Student: What surface does this antibody Fv cover on its target, a YopX protein domain-containing protein?

The target sequence is: MEGFDFFDLAAKESREPETRELPRRILFRGKLKSGEWASGNLNVGSKGICIIRPGKNVVGKYGRVNPETVGQATGILDKRARDIFEGDILKIHHKTPLPVGLAVVKYDKKRSAFRAFPVDRPWYACQIAYPDEIVGNIYDDPDLLKQGEDTQK

The starting heavy and light chains are: VH: QVQLVQSGAEVKKPGASVKVSCKASGYTFTGYYIHWVRQAPGQGLEWIGYINPKDGAAYYNQKFKNRVTMTRDTSTSTAYMELSRLRSEDTAVYYCARFVFNYGKGLTYFDIWGQGTTLTVSS VL: DIQMTQSPSSLSASVGDRVTITCKASQSVSNEGANLLNWYQQKPGKAPKLLIYAASKLQSGVPSRFSGSGSGTDFTLTISPVQAEDFATYYCQQVGGDPFTFGAGTKLELK

Predicted starting complex, target first:
Amino acid sequence: MEGFDFFDLAAKESREPETRELPRRILFRGKLKSGEWASGNLNVGSKGICIIRPGKNVVGKYGRVNPETVGQATGILDKRARDIFEGDILKIHHKTPLPVGLAVVKYDKKRSAFRAFPVDRPWYACQIAYPDEIVGNIYDDPDLLKQGEDTQK
Amino acid sequence: QVQLVQSGAEVKKPGASVKVSCKASGYTFTGYYIHWVRQAPGQGLEWIGYINPKDGAAYYNQKFKNRVTMTRDTSTSTAYMELSRLRSEDTAVYYCARFVFNYGKGLTYFDIWGQGTTLTVSS
Amino acid sequence: DIQMTQSPSSLSASVGDRVTITCKASQSVSNEGANLLNWYQQKPGKAPKLLIYAASKLQSGVPSRFSGSGSGTDFTLTISPVQAEDFATYYCQQVGGDPFTFGAGTKLELK
Repeated sequence: MEGFDFFDLAAKESREPETRELPRRILFRGKLKSGEWASGNLNVGSKGICIIRPGKNVVGKYGRVNPETVGQATGILDKRARDIFEGDILKIHHKTPLPVGLAVVKYDKKRSAFRAFPVDRPWYACQIAYPDEIVGNIYDDPDLLKQGEDTQK
Repeated sequence: QVQLVQSGAEVKKPGASVKVSCKASGYTFTGYYIHWVRQAPGQGLEWIGYINPKDGAAYYNQKFKNRVTMTRDTSTSTAYMELSRLRSEDTAVYYCARFVFNYGKGLTYFDIWGQGTTLTVSS
Repeated sequence: DIQMTQSPSSLSASVGDRVTITCKASQSVSNEGANLLNWYQQKPGKAPKLLIYAASKLQSGVPSRFSGSGSGTDFTLTISPVQAEDFATYYCQQVGGDPFTFGAGTKLELK
């Protein structure tokens, strides 16, 4: 019989949990009562209260945020090395099979991925890729989502 | 008055090309896409494609992709559609239409149409 | 392509009647509660005119005797009461997929 069982148990217990490097940035944002954006770690309480807390190496504002504005970082940076979040409006610069101008970043359930949805083509979605450019978001820049003001309510 | 005024009727032989114009007035031409739709005699409506007048980017129904070109001239507020290698089945009335959308509300439609341009293709 | 089937292809009515025109899509044209379906009226020799957008919303300047309903794949245009100027052909249009497609039309004629 190997003393391996006892030695294996000791070795297993002496191993500290590995420090995990996340495979991509895990980051959230939300709008504070002030109207400013907070970014960091998201806490969702049992009562639905959303709080953005300081993340390691994340600079920014923190606190209670409007749950309707909460969005996750996609893990992709824009042209200016900014994190692209759910709800961002991008100018699409990479080549696409169809010409795309402005697009909204959403989670695409059919593809299990964050994708860009052209503002003028609700049936189409494309990838998010460098060097796409953040030009606004759906909360601050609703006028980027429409054309033909007389028909918009 | 907001309106789209199209060029006059055309008669062409098979194999030729046609270029139809659509002049916008009464609104900011570069602020709205222009779509093109056709209607064969006694038939329904068929979507051809669109152009964004601001930058000239165009998208075509795959049925027409290799035969249609859409352009515009912002100085005259005019959109153009050119259809090449004409066939008898291209005989139709061709319309331009102003496109309206609101992504947040899922609204998309054509609110103003040109009067139509009749194209006859016969040998 | 999303096929749009209109029925009936034609119908006769008198002034004052209630008429119903249906449009069926081969797949859903609804997205997150928005119905990507429009209705147009076309009189002989004229361009189409927008009546209804988003299945049920009345375009500015269109009389309230026109109404639309439906969702998913099944949509209805109702005219009540029919007036003399309503004798025309009516088209539904889906804008939920590429390419945009129209129904074959419903011709409303004076009885």

Tutor: The modelled site spans several stretches of strand, the neighbouring loops and a bit of helix near the C-terminus. Every structure and binding outcome here is a computed prediction, and none is measured in an assay. Binder residues are marked heavy or light and numbered sequentially along each chain, outside any antibody scheme.

Student: What does heavy Y103F, in CDR-H3, do to the starting design?

Tutor: It is predicted to be advantageous, and this mutant becomes the current lead. The start cannot be placed reliably on the target, so there are no old contacts to compare. Heavy F103 nestles among target V104, K106, F117, P118, V119 and L145, with a main-chain hydrogen bond to the backbone of L145. The swap removes only a hydroxyl, which is probably costly to bury in such greasy surroundings.

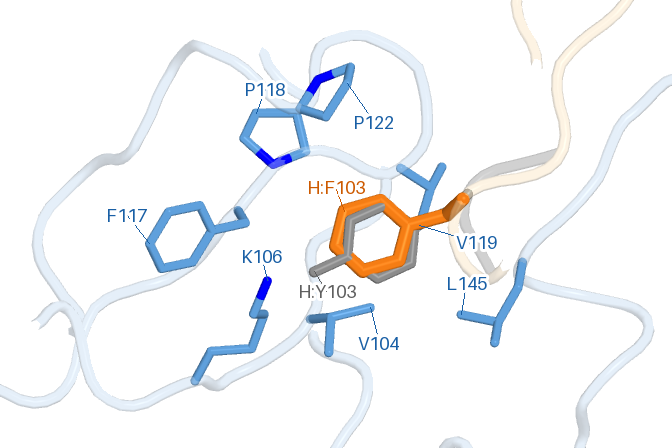
Heavy Y103F, with the old side chain gray, the new one orange, and target residues including V104, F117, V119 and L145 blue. Here and below, any dashes link polar atoms that lie close in one sampled model; a bond that most other predictions lack is treated as absent in the text.

Student: And the same swap in CDR-H2, heavy Y50F?

Tutor: That is predicted to be tolerated, with no real change, so the current lead stays. Heavy Y50 hydrogen-bonds to target R121, whereas phenylalanine rests against that arginine. The hydrogen bond apparently adds little beyond what the ring can supply.

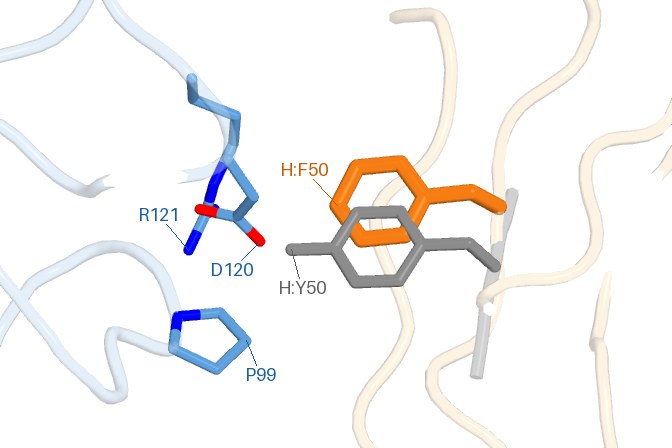
Heavy Y50F beside target P99, D120 and R121.

Student: How does light D98M fare?

Tutor: It is far inferior by the score and is dropped. In CDR-L3, light D98 lies against target W123, but with methionine the Fv has no dependable placement. Methionine might seem a good partner for tryptophan, so that contact alone doesn't explain the loss. Perhaps aspartate helps shape the loop.

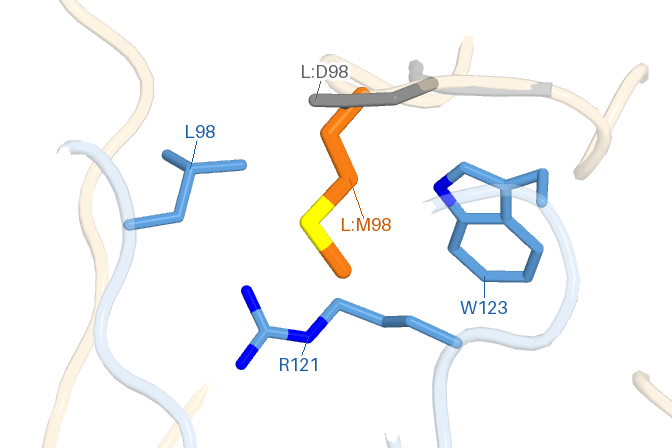
Light D98M with target L98, R121 and W123.

Student: What about light N31F, in CDR-L1?

Tutor: This mutant is superior by the score and takes over as the current lead. The asparagine only grazes target P122, while phenylalanine packs against F117, P122 and W123. Those rings plausibly suit an aromatic partner better than a small amide. Elsewhere, light V95 gains a backbone hydrogen bond to target W123, and light F100 loses its contact with that residue.

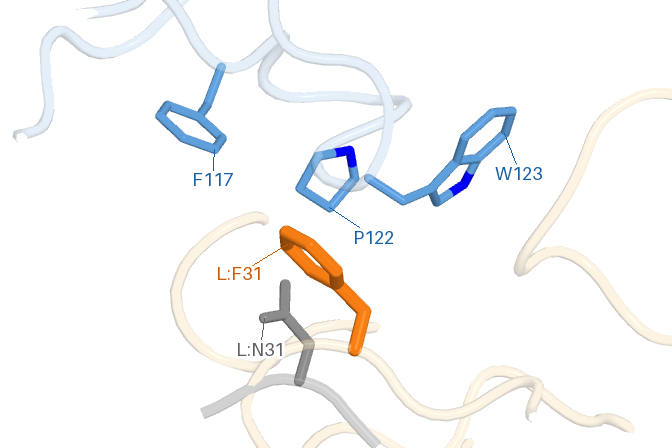
Light N31F with target F117, P122 and W123.

Student: Suppose heavy Y109H/light E32M are made together?

Tutor: The pair is predicted to be severely damaging and is not kept. In the current lead, heavy Y109 has no lasting contact with the target, while light E32 forms a salt bridge with target K106. The mutant has no trustworthy binding mode. Losing the charge pair is a likely cause, but the heavy swap could also disturb CDR-H3.

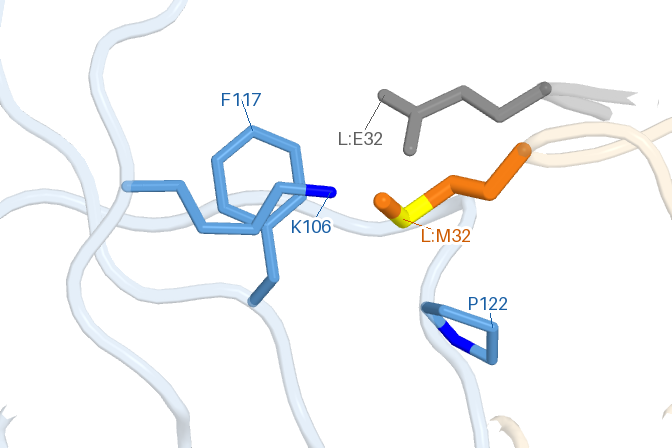
Light E32M, with the mutant laid onto the earlier design's pose, near target K106, F117 and P122.

Student: What happens with light G96M?

Tutor: It is inferior by the score, so the glycine stays. Light G96, in CDR-L3, just brushes target W123, and methionine makes a backbone hydrogen bond to it. That added contact doesn't account for the decline, though the loop may need glycine's small size or flexibility.

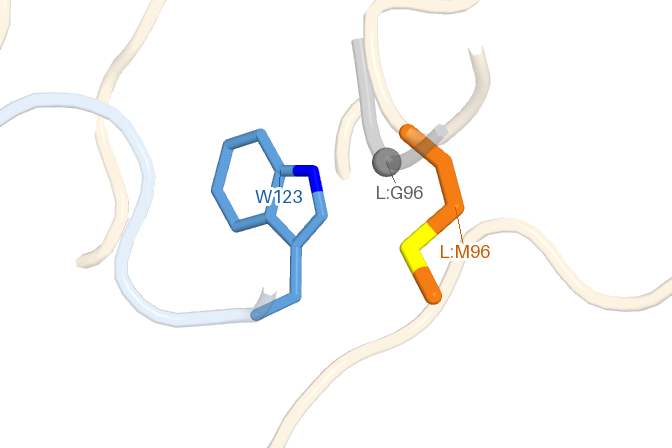
Light G96M next to target W123.

Student: And heavy F101R, in CDR-H3?

Tutor: The swap is predicted to be very damaging and is discarded. Heavy F101 sits against target V119, D120, L145, K146 and Q147, and its backbone hydrogen-bonds to that of Q147. With arginine, no convincing complex emerges. Although target D120 offers an opposite charge, a flexible cation seems a poor substitute for a ring beside valine and leucine.

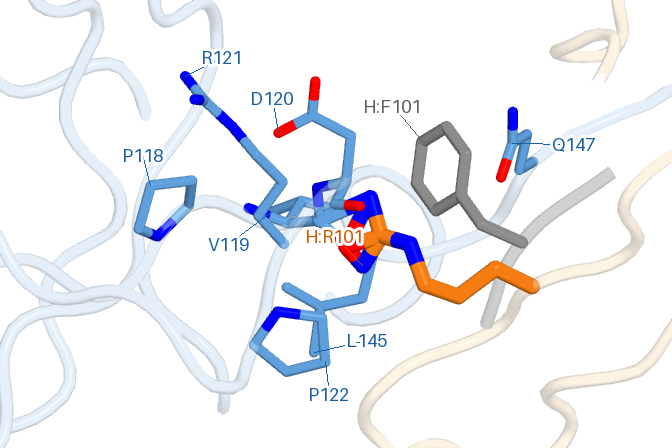
Heavy F101R among target residues including V119, D120, L145 and Q147.

Student: Where does heavy G31S land?

Tutor: About level by the score, which leaves the current lead in place. Glycine and serine at this CDR-H1 position both make a backbone hydrogen bond to target Q147, so the small added side chain appears to matter little.

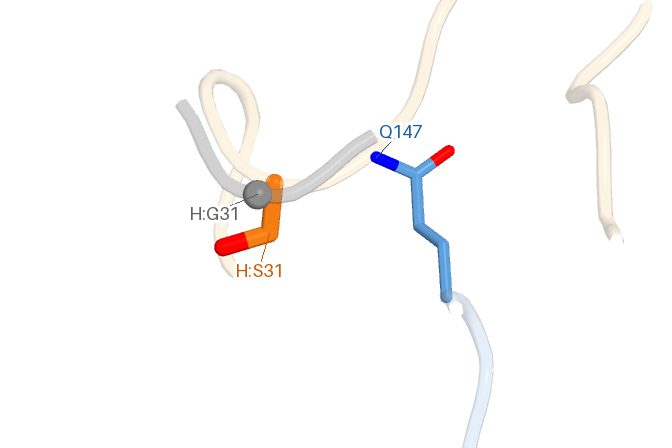
Heavy G31S beside target Q147.

Student: What is the outcome for light E32K?

Tutor: By the score it is far inferior, and the glutamate is retained. The salt bridge to target K106 can no longer form, and the Fv's position becomes uncertain. Two lysines would be expected to repel each other. This single swap supports a need for the acid, and it fits the earlier mutant containing light E32M.

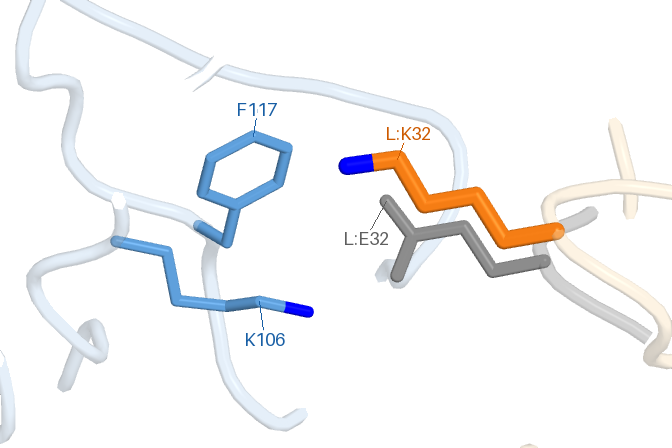
Light E32K with target K106 and F117.

Student: How about heavy F99Y/G106L, both in CDR-H3?

Tutor: Together they are predicted to be tolerated but neutral, and neither is carried forward. Heavy F99 skims target D120 and Q147, while tyrosine hydrogen-bonds to the backbone of D120. Heavy G106 has no stable contact, while leucine leans on target P122. The contacts don't show why these additions bring no net gain.

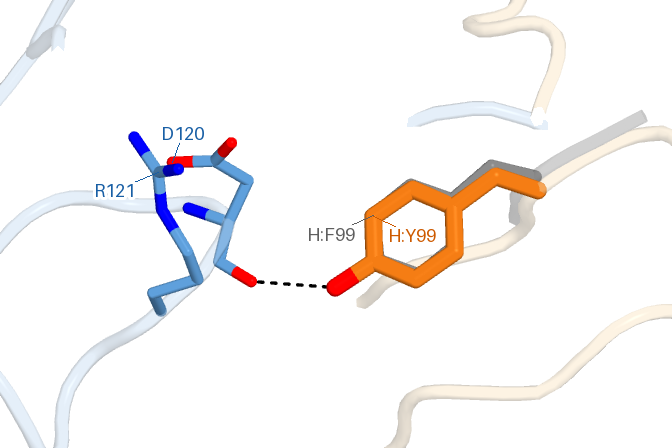
Heavy F99Y near target D120 and R121.

Student: What does heavy V100D do?

Tutor: It is predicted to be strongly damaging, so valine remains. Heavy V100 makes only glancing contact with target Q147 and G148, yet with aspartate the Fv cannot be positioned reliably. So slight a contact hardly explains this. A charge here may unsettle CDR-H3 right beside heavy F101.

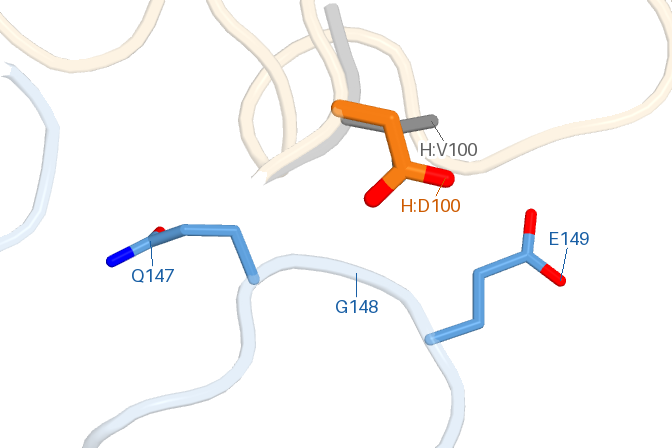
Heavy V100D with target Q147, G148 and E149.

Student: And light G97T, in CDR-L3?

Tutor: That mutant is greatly inferior by the score and is set aside. Glycine scarcely reaches target W123, whereas threonine packs against it, and light F100 regains contact too. However, light V95 loses its backbone hydrogen bond to that tryptophan, and light D98 loses its packing there. A branched side chain may force an unfavorable loop shape, although the contacts leave the size of the drop unexplained.

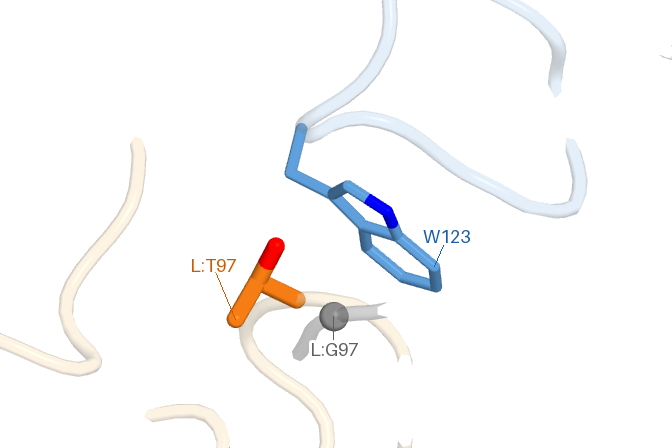
Light G97T beside target W123.

Student: How does heavy G104L, in CDR-H3, compare?

Tutor: It is superior by the score and becomes the current lead. Where glycine has only a faint contact with target L145, leucine packs against it. This probably extends the hydrophobic patch already formed by heavy F101 and F103.

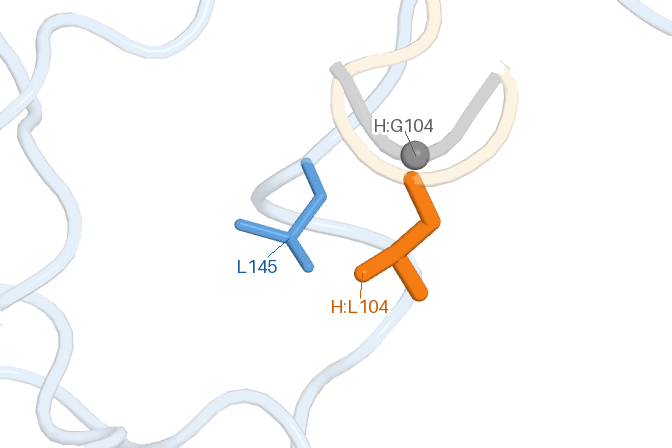
Heavy G104L next to target L145.

Student: What comes of heavy D55Y/T108Y?

Tutor: The combination is predicted to be advantageous, and both swaps join the current lead. In CDR-H2, heavy D55 has no persistent partner on the target, but tyrosine lies against target K91 and V100. In CDR-H3, heavy T108 only grazes target D120, while tyrosine packs against D120 and P122 and hydrogen-bonds to the backbone of V119. The larger side chains seem to bridge gaps, though neither can be credited alone.

Other contacts shift as well. Heavy Y33 gains a backbone hydrogen bond to target Q147, and heavy Y59 trades target L98 for P97. At target W123, light F100 packs again and light V95 loses its hydrogen bond.

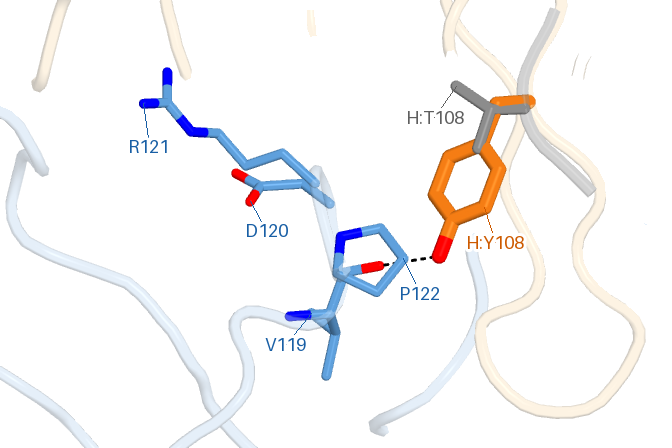
Heavy T108Y with target V119, D120, R121 and P122.

Student: And heavy F101S/F103W?

Tutor: This mutant is inferior by the score, so both phenylalanines stay. Each position keeps its main-chain hydrogen bond, but serine loses the packing of heavy F101. Tryptophan still meets target V104, K106, V119 and L145 while giving up F117, P118 and P122.

New hydrogen bonds link heavy G31 and Y32 to the target backbone at G148 and E149, respectively, and light L36 reaches target P122. Meanwhile, heavy V100 leaves target G148, and heavy Y108 loses its bond to target V119. Reduced aromatic packing plausibly outweighs the gains, but the two swaps cannot be judged separately.

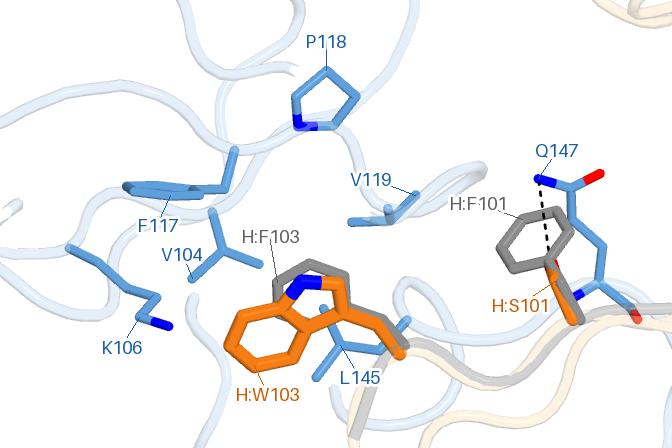
Heavy F101S/F103W among target residues including V104, F117, V119, L145 and Q147.

Student: Which design ranks highest overall?

Tutor: The one carrying heavy D55Y/Y103F/G104L/T108Y and light N31F. It is far superior to the start by the score, and its interface is predicted with confidence.

Its sequence is: VH: QVQLVQSGAEVKKPGASVKVSCKASGYTFTGYYIHWVRQAPGQGLEWIGYINPKYGAAYYNQKFKNRVTMTRDTSTSTAYMELSRLRSEDTAVYYCARFVFNFLKGLYYFDIWGQGTTLTVSS VL: DIQMTQSPSSLSASVGDRVTITCKASQSVSFEGANLLNWYQQKPGKAPKLLIYAASKLQSGVPSRFSGSGSGTDFTLTISPVQAEDFATYYCQQVGGDPFTFGAGTKLELK

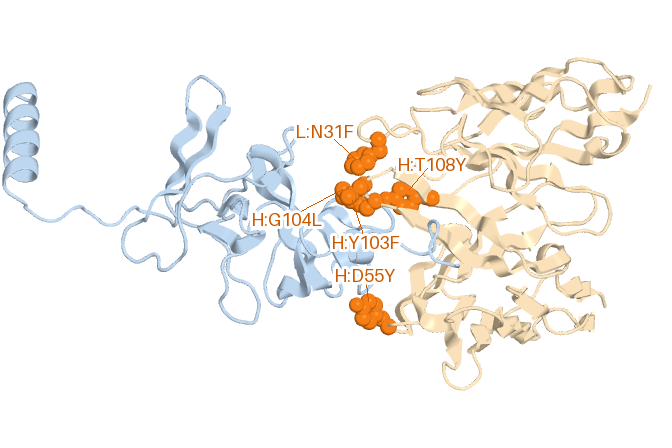
The whole final complex, with the target pale blue, the binder pale orange and the side chains that differ from the start as orange spheres.

Student: So what does this target want from a binder?

Tutor: The predictions favor a hydrophobic CDR-H3 against the surface around target V119 and L145. That means phenylalanine at heavy 101 and 103, with their backbones bonded to target Q147 and L145, and leucine at heavy 104. From CDR-L1, they favor an aromatic ring at light 31 for target F117, P122 and W123, and glutamate at light 32 for target K106. Tyrosines at heavy 55 and 108 are favored as a pair, one reaching target K91 and V100, the other V119, D120 and P122.

They disfavor a hydroxyl on the ring at heavy 103, arginine at heavy 101, aspartate at heavy 100 and charge reversal at light 32. Near target W123, they favor keeping light G96, G97 and D98, since each bulkier replacement tried there ranks lower, even when it adds a contact.